Side-chain swaps in a nanobody against the GTE4 bromodomain

Target, the bromodomain of Arabidopsis thaliana transcription factor GTE4: GAGTKVFKNCSALLERLMKHKHGWVFNAPVDVKGLGLLDYYTIIEHPMDLGTIKSALMKNLYKSPREFAEDVRLTFHNAMTYNPEGQDVHLMAVTLLQIFEERWAVI

Starting binder, a 117-residue nanobody: QLQLVESGGGLVQAGGSMRLSCAASGFALIFSMGWHRQAPGKQRELVAKIGARSTEYDDSVKGRFTISRDNTKNTVYLQMNSLKVEDTAVYYCAATYWSEGGRGEYWGQGTQVTVSS

This is the structural model for those sequences.
């Protein structure tokens, strides 16, 4: 059914990412204006964040687990794209993406 | 404890060069760092700011000043070339930081730059 074991596992993995010590960086949409990110939308075409993903899971908006995984990957890839290697946010995104992929592989 | 420690200021002849440094410690995440200056009788104004992908300069310093960042030392630099008497000011390091409780700004104590003719 819609509440299958796979989607329960998606929710649990998402919660783990959101509660990680670096999760707070990614738990809400990037505050472009408040953070002074003048070129964010010229670089990042499709913004995404873990909070938006959580809302989508709760509203049953994902047709498949693959769509969920794509949004998680988009969240962290956007951060790696906008923030060059060596920047704190880039490294945080790499860390969380690695956790996601390791756990996703056994789901 | 959050700290921003500026160094490198002093007296320099017009046309000369100077490099300011600002070392940050105690911050969870620094999103951008920059330099502001305040000349006698004037308001504090942005000089230069460096974020993850971009730098920003006041028009009066473009081409003469360069901001850079060394993430391994958590330090930002302001290289000031072709200095003018009008550049005389107290220069303040500022960091826009992000924490779980929100974002904030933190300011250093300032360092005097005096450009003599």
């Amino acid at each position: 059914g819609a509440g299958t074991k796979v989607f329960k596992n998606c929710s649990a993995l998402l919660e783990r990412l959101m509660k990680h010590k670096h999760g707070w960086v990614f738990n809400a949409p990037v505050d472009v204006k408040g953070l002074g990110l003048l070129d964010y939308y010229t670089i990042i075409e499709h913004p995404m964040d873990l909070g938006t993903i959580k809302s989508a899971l709760m509203k049953n908006l994902y047709k498949s687990p693959r769509e969920f995984a794509e949004d998680v990957r988009l969240t962290f890839h956007n951060a790696m794209t906008y923030n060059p290697e060596g920047q704190d946010v880039h490294l945080m995104a790499v860390t969380l993406l690695q956790i996601f992929e390791e756990r996703w592989a056994v789901i | 404890q959050l700290q921003l420690v500026e160094s490198g200021g002093g007296l320099v002849q017009a046309g000369g060069s100077m490099r300011l440094s600002c070392a940050a410690s105690g911050f969870a995440l620094i999103f951008s760092m920059g330099w502001h200056r305040q000349a006698p009788g004037k308001q504090r104004e942005l000089v230069a700011k460096i974020g993850a992908r971009s730098t920003e300069y006041d028009d009066s310093v473009k081409g003469r000043f360069t901001i850079s960042r060394d993430n391994t030392k958590n330090t930002v630099y302001l290289q000031m070339n072709s200095l003018k008497v009008e550049d005389t000011a107290v220069y303040y390091c500022a960091a826009t930081y992000w924490s779980e409780g929100g974002r904030g700004e933190y300011w250093g104590q300032g360092t005097q730059v005096t450009v003599s003719s």

The target site includes hydrophobic Trp24, Val25, Leu35, Leu37 and Val89, along with acidic Asp31 and Asp39. Numbering is sequential along each chain and follows no antibody scheme. All structures and changes in binding here are computed, not measured.

Each step swaps binder residues in the parent, the best design so far. The starting design has no reliable placement on the target.

Problem 1. Indicate whether p.Trp98Met with p.Glu100Trp, both in CDR3, raises, lowers or preserves predicted binding.

Solution. The pair roughly preserves it, and the parent stays. The loop loses a negative charge and its aromatic ring changes position, but neither version docks convincingly.

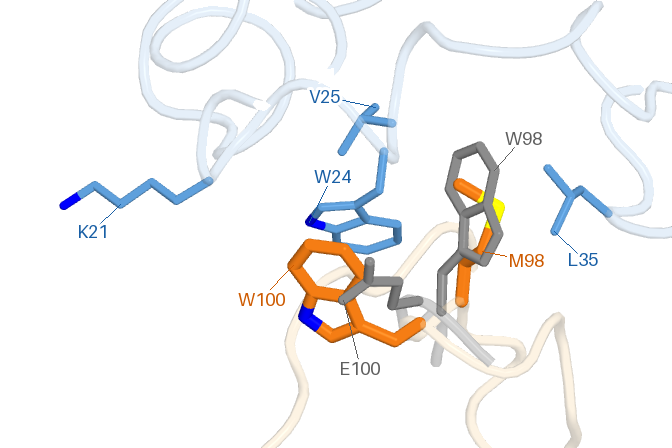
Swaps p.Trp98Met and p.Glu100Trp, with old side chains gray, new ones orange, and target Lys21, Trp24, Val25 and Leu35 blue. These views use one predicted model apiece and draw its polar contacts as dashes; the text follows the consensus of the predictions, so the two can differ.

Problem 2. Label p.Leu29Asn, in CDR1, as a predicted gain, loss or neutral change.

Solution. A loss, so Leu29 stays. A polar amide may give up useful hydrophobic surface, though there is no dependable structure to confirm this.

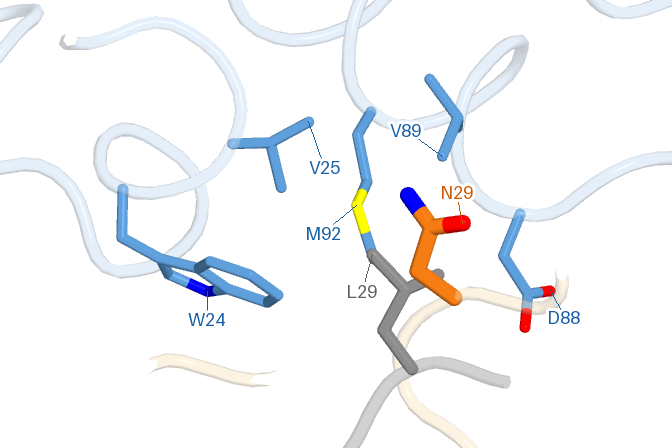
Swap p.Leu29Asn with target Trp24, Val25, Val89 and Met92.

Problem 3. Should p.Arg53Met, in CDR2, be avoided?

Solution. Yes, predicted binding drops. Methionine lacks arginine's charge and side-chain hydrogen-bond donors, but with both placements uncertain, no particular contact explains the drop.

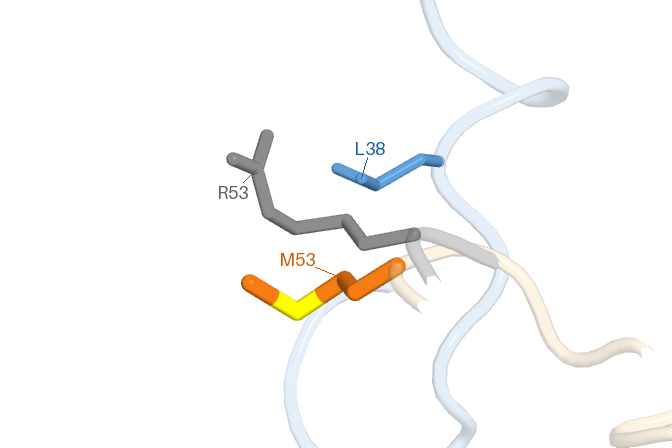
Swap p.Arg53Met with target Leu38, the old binder overlaid on the new pose.

Problem 4. Is p.Phe31Tyr in CDR1, together with p.Arg53Leu, predicted to improve on the parent?

Solution. No, it is a setback. One swap adds a hydroxyl and the other removes a charge. Their effects cannot be separated, and the docking remains unresolved.

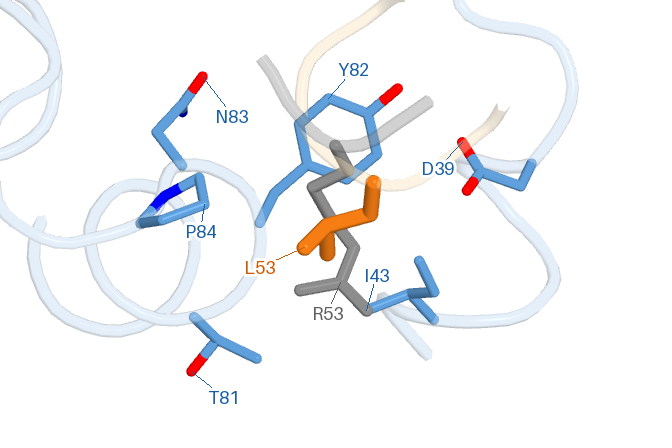
Swap p.Arg53Leu with target Asp39, Ile43 and Thr81 through Pro84.

Problem 5. Does the nanobody bind better with p.Ala28Ile in CDR1 plus p.Arg53Tyr?

Solution. No, it is predicted to bind worse, again without trustworthy contacts. Every variant lacking Arg53 has fallen behind, which suggests the arginine is useful, although only methionine is tested alone.

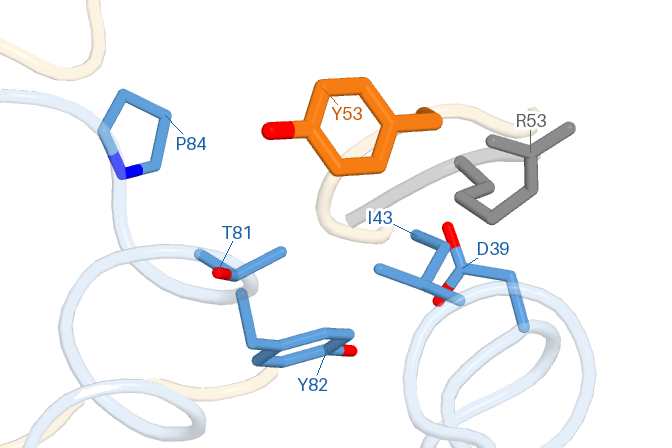
Swap p.Arg53Tyr with target Asp39, Ile43 and Tyr82, the old binder overlaid on the new pose.

Problem 6. Indicate whether p.Trp98Leu with p.Glu100Arg raises, lowers or preserves predicted binding.

Solution. The pair raises it, giving a new parent with a credible placement. Binder Leu98 and Arg100 both rest against target Trp24, and Arg100 hydrogen-bonds to the backbone of target Lys21. Leucine and arginine's long stem plausibly suit the broad indole ring, but neither swap can take sole credit.

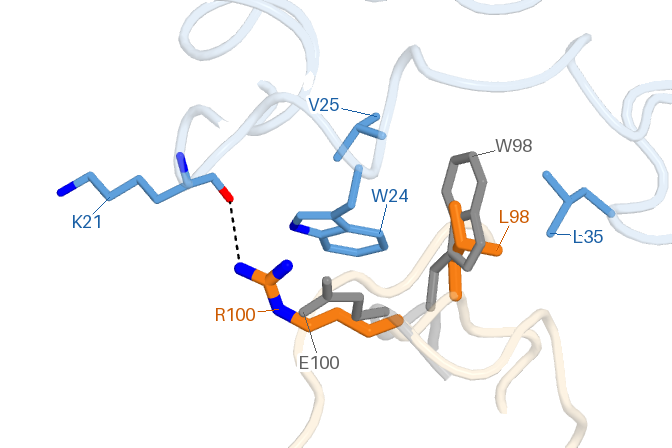
Swaps p.Trp98Leu and p.Glu100Arg with target Lys21, Trp24, Val25 and Leu35.

Problem 7. Label p.Arg103Gln, in CDR3, as a predicted gain, loss or neutral change.

Solution. Neutral, so the parent stays. Arg103 forms a salt bridge with target Asp31 and touches target Gly34 and Leu35. Glutamine hydrogen-bonds to that aspartate and keeps the glycine contact. Elsewhere, binder Lys73 gains a salt bridge to target Asp88, which may help compensate.

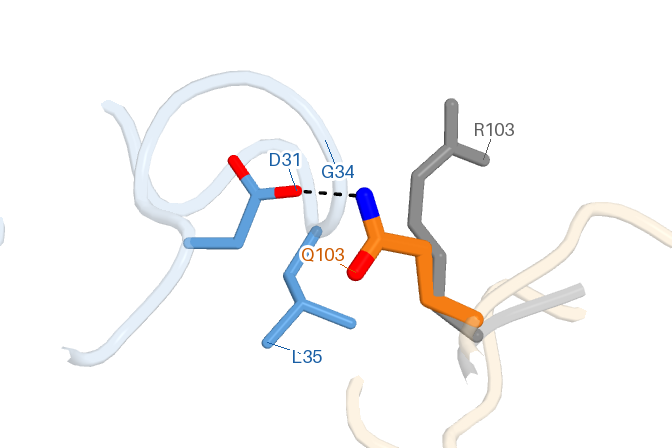
Swap p.Arg103Gln with target Asp31, Gly34 and Leu35.

Problem 8. Should p.Phe31Met, combined with p.Ser99Thr in CDR3, be avoided?

Solution. Probably, as predicted binding seems to drop. Phe31 lies against target Leu35 and Leu37, whereas methionine reaches only Leu35. Residue 99 just grazes target Trp24 either way, and binder Arg100 loses its hydrogen bond. These losses may outweigh a new contact between binder Ala52 and target Asn83.

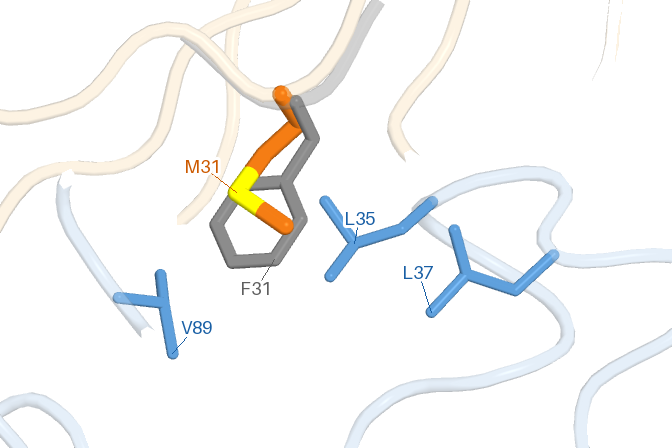
Swap p.Phe31Met with target Leu35, Leu37 and Val89.

Problem 9. Is p.Arg103Tyr predicted to be an improvement on the parent?

Solution. No, it falls behind. The arginine that pairs with target Asp31 is gone, and the binder no longer docks reliably. Tyrosine can donate a hydrogen bond, but its rigid ring may fit poorly here.

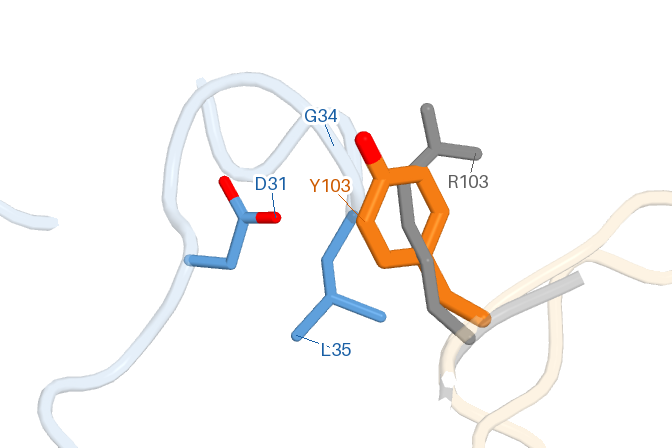
Swap p.Arg103Tyr with target Asp31, Gly34 and Leu35.

Problem 10. Does the nanobody bind better with p.Thr55Ile in CDR2 plus p.Arg103Gln?

Solution. No, predicted binding is about the same, and the parent stays. Neither side chain at 55 makes lasting contact with the target. Gln103 again replaces the salt bridge to target Asp31 with a hydrogen bond, while binder Leu29 loses touch with target Val89.

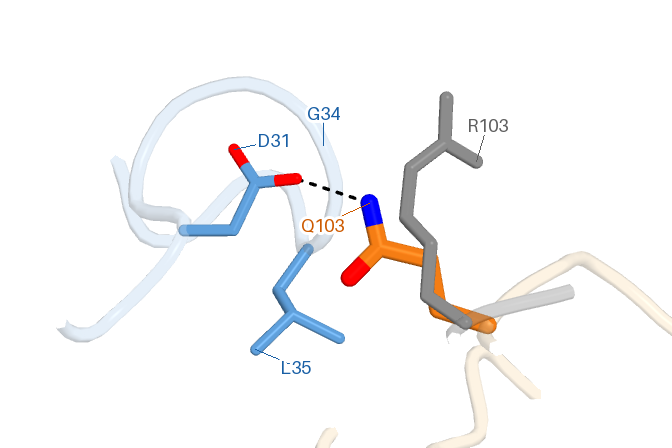
Swap p.Arg103Gln with target Asp31, Gly34 and Leu35.

Problem 11. Indicate whether p.Thr96Val with p.Arg103Leu, both in CDR3, raises, lowers or preserves predicted binding.

Solution. The pair lowers it, and the placement becomes uncertain. In the parent, Thr96 touches target Leu35 and Arg103 pairs with target Asp31. Leucine offers that carboxylate no polar partner, a plausible cause, though valine may contribute.

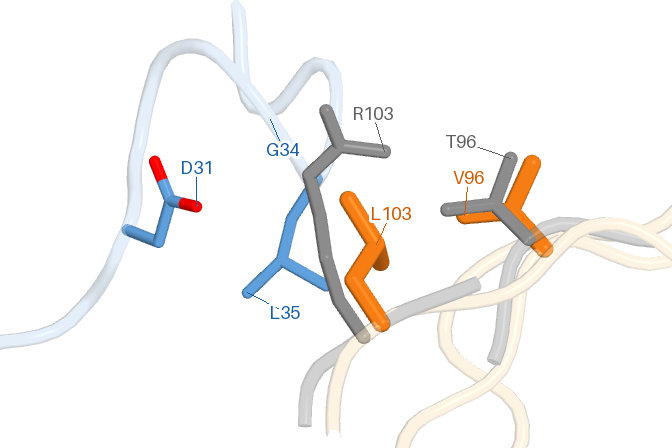
Swaps p.Thr96Val and p.Arg103Leu with target Asp31, Gly34 and Leu35.

Problem 12. Label p.Ser32Ile in CDR1 plus p.Arg103Gln as a predicted gain, loss or neutral change.

Solution. A large gain, and both swaps enter the parent. Ser32 only brushes target Leu35, whereas isoleucine settles against target Leu37. Gln103 hydrogen-bonds to target Asp31 and touches Leu35. Because p.Arg103Gln alone is neutral on the same parent, the gain points to Ile32, probably through better hydrophobic packing.

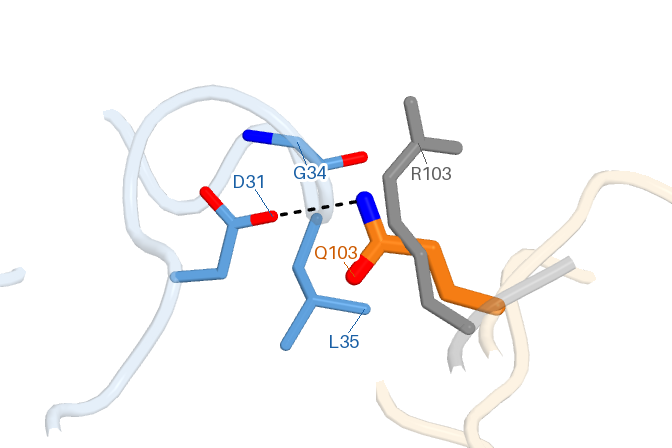
Swap p.Arg103Gln with target Asp31, Gly34 and Leu35.

Problem 13. Should p.Ser99Thr with p.Gln103Thr be avoided?

Solution. Not necessarily; the pair is predicted to be neutral, though it is not carried forward. Thr103 keeps the hydrogen bond to target Asp31, and residue 99 still skims target Trp24. Binder Thr96 gains a hydrogen bond to the backbone of target Leu35, while framework Asn71 loses its packing against target Gln87.

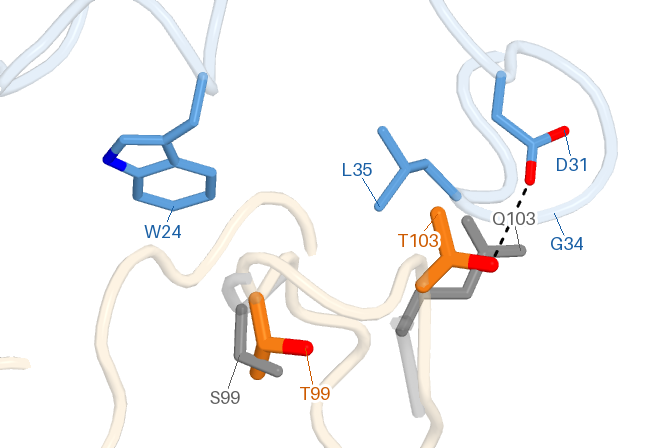
Swaps p.Ser99Thr and p.Gln103Thr with target Trp24, Asp31, Gly34 and Leu35.

Problem 14. Is p.Arg100Pro predicted to improve on the parent?

Solution. No, it is roughly equal, so Arg100 stays. Proline cannot donate the hydrogen bond to target Lys21, but still meets target Trp24, which binder Phe27 now also touches. That bond appears dispensable, or is offset by the added packing.

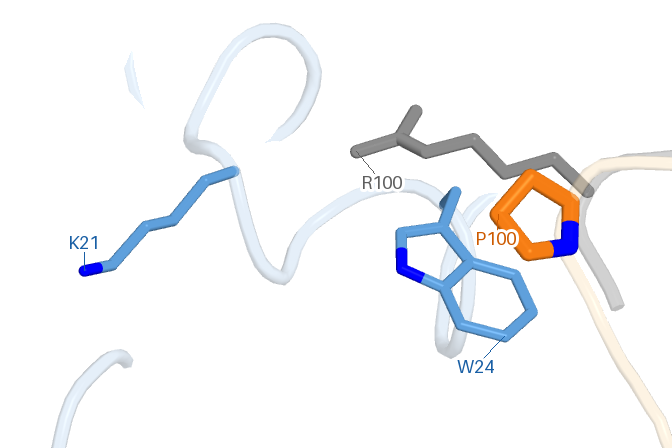
Swap p.Arg100Pro with target Lys21 and Trp24.

Problem 15. Does the nanobody bind better with p.Ser99Glu?

Solution. No, computed binding hardly changes, and Ser99 stays. Both side chains make only glancing contact with target Trp24, which may be why the added charge matters little.

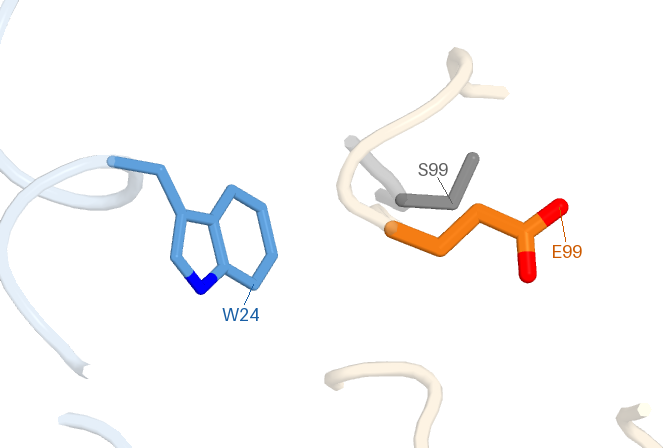
Swap p.Ser99Glu with target Trp24.

Problem 16. Indicate whether p.Ala52Lys in CDR2 plus p.Arg100Val raises, lowers or preserves predicted binding.

Solution. The pair lowers it sharply, leaving no dependable placement. In the parent, Ala52 sits against target Tyr82, where a long, charged lysine may not fit. Position 100 tolerates proline, so lysine is the likelier cause, but valine is not tested separately.

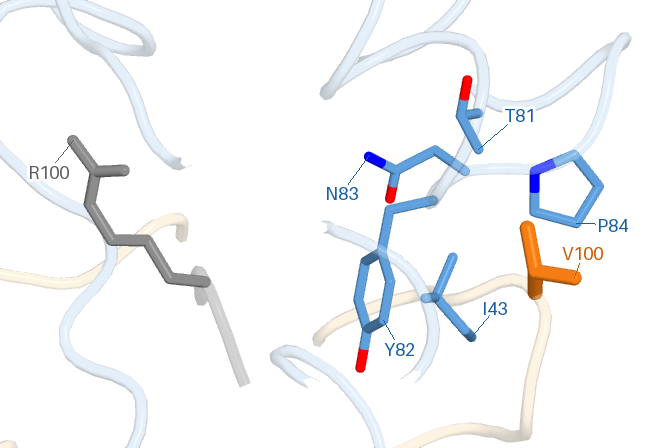
Swap p.Arg100Val with target Ile43 and Thr81 through Pro84, the old binder overlaid on the new pose.

Problem 17. Label p.Leu98Trp with p.Arg100Glu as a predicted gain, loss or neutral change.

Solution. Probably a loss, so the parent stays. Both swaps restore starting residues. Trp98 reaches beyond target Trp24 to Val25 and Leu35, but binder Leu29 loses contact with target Val25 and Met92, and Glu100 lacks the hydrogen bond to target Lys21. The larger ring may win its contacts at Leu29's expense.

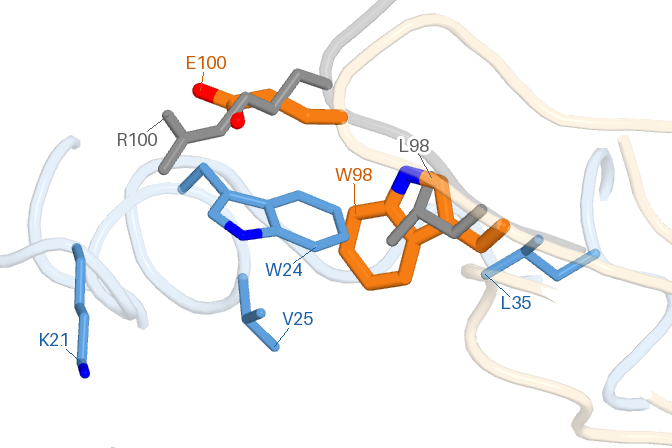
Swaps p.Leu98Trp and p.Arg100Glu with target Lys21, Trp24, Val25 and Leu35.

Problem 18. Should p.Gly102Asp, in CDR3, be avoided?

Solution. No, it slightly boosts predicted binding and is kept. Neither residue touches the target consistently, so contacts do not explain the gain. Replacing a flexible glycine might steady the loop.

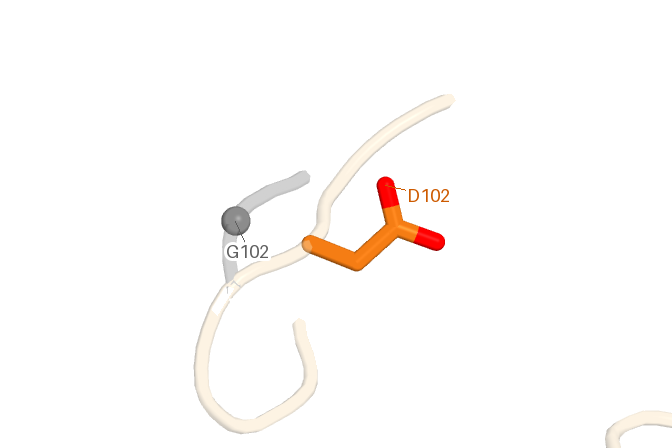
Swap p.Gly102Asp, with no target residue near enough to draw.

The best design overall carries p.Ser32Ile, p.Trp98Leu, p.Glu100Arg, p.Gly102Asp and p.Arg103Gln. It is predicted to bind far better than the starting design, with moderate confidence in the modelled interface.

Final sequence: QLQLVESGGGLVQAGGSMRLSCAASGFALIFIMGWHRQAPGKQRELVAKIGARSTEYDDSVKGRFTISRDNTKNTVYLQMNSLKVEDTAVYYCAATYLSRGDQGEYWGQGTQVTVSS

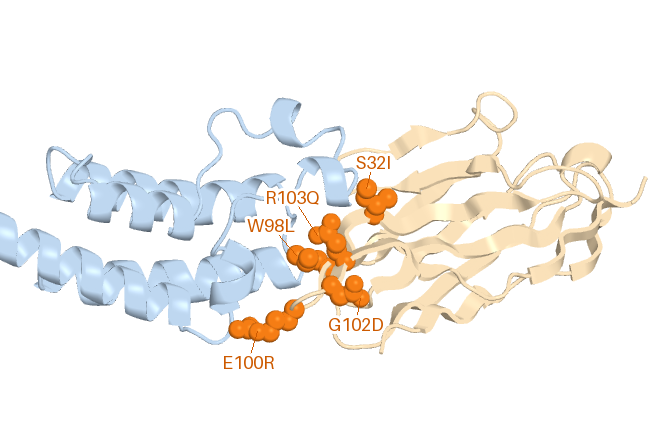
The final complex, with the target pale blue, the binder pale orange and side chains that differ from the start as orange spheres.

For this target, the predictions favor a hydrophobic CDR1. Binder Leu29 lies among target Trp24, Val25, Val89 and Met92, Phe31 covers target Leu35, Leu37 and Val89, and Ile32 meets target Gly36 and Leu37. In CDR3, they favor Leu98 and Arg100 against target Trp24, with proline tolerated at 100, and Thr96 beside target Leu35. Position 103 appears to need a nonaromatic hydrogen-bond donor for target Asp31, charged or not.

In CDR2, the modelled interface keeps small Ala52 against target Tyr82, with hydrogen bonds from Arg53 to the backbone of target Thr81 and from Ser54 to target Asp39. Framework Asn71 hydrogen-bonds to target Gln87, though neither it nor Ser54 is varied. Binder positions 55 and 99 seem to matter little. The predictions discourage asparagine at 29, replacing Arg53 and tyrosine at 103. Less certainly, because the swaps come in pairs, they also discourage methionine at 31, lysine at 52, tryptophan at 98 and leucine at 103.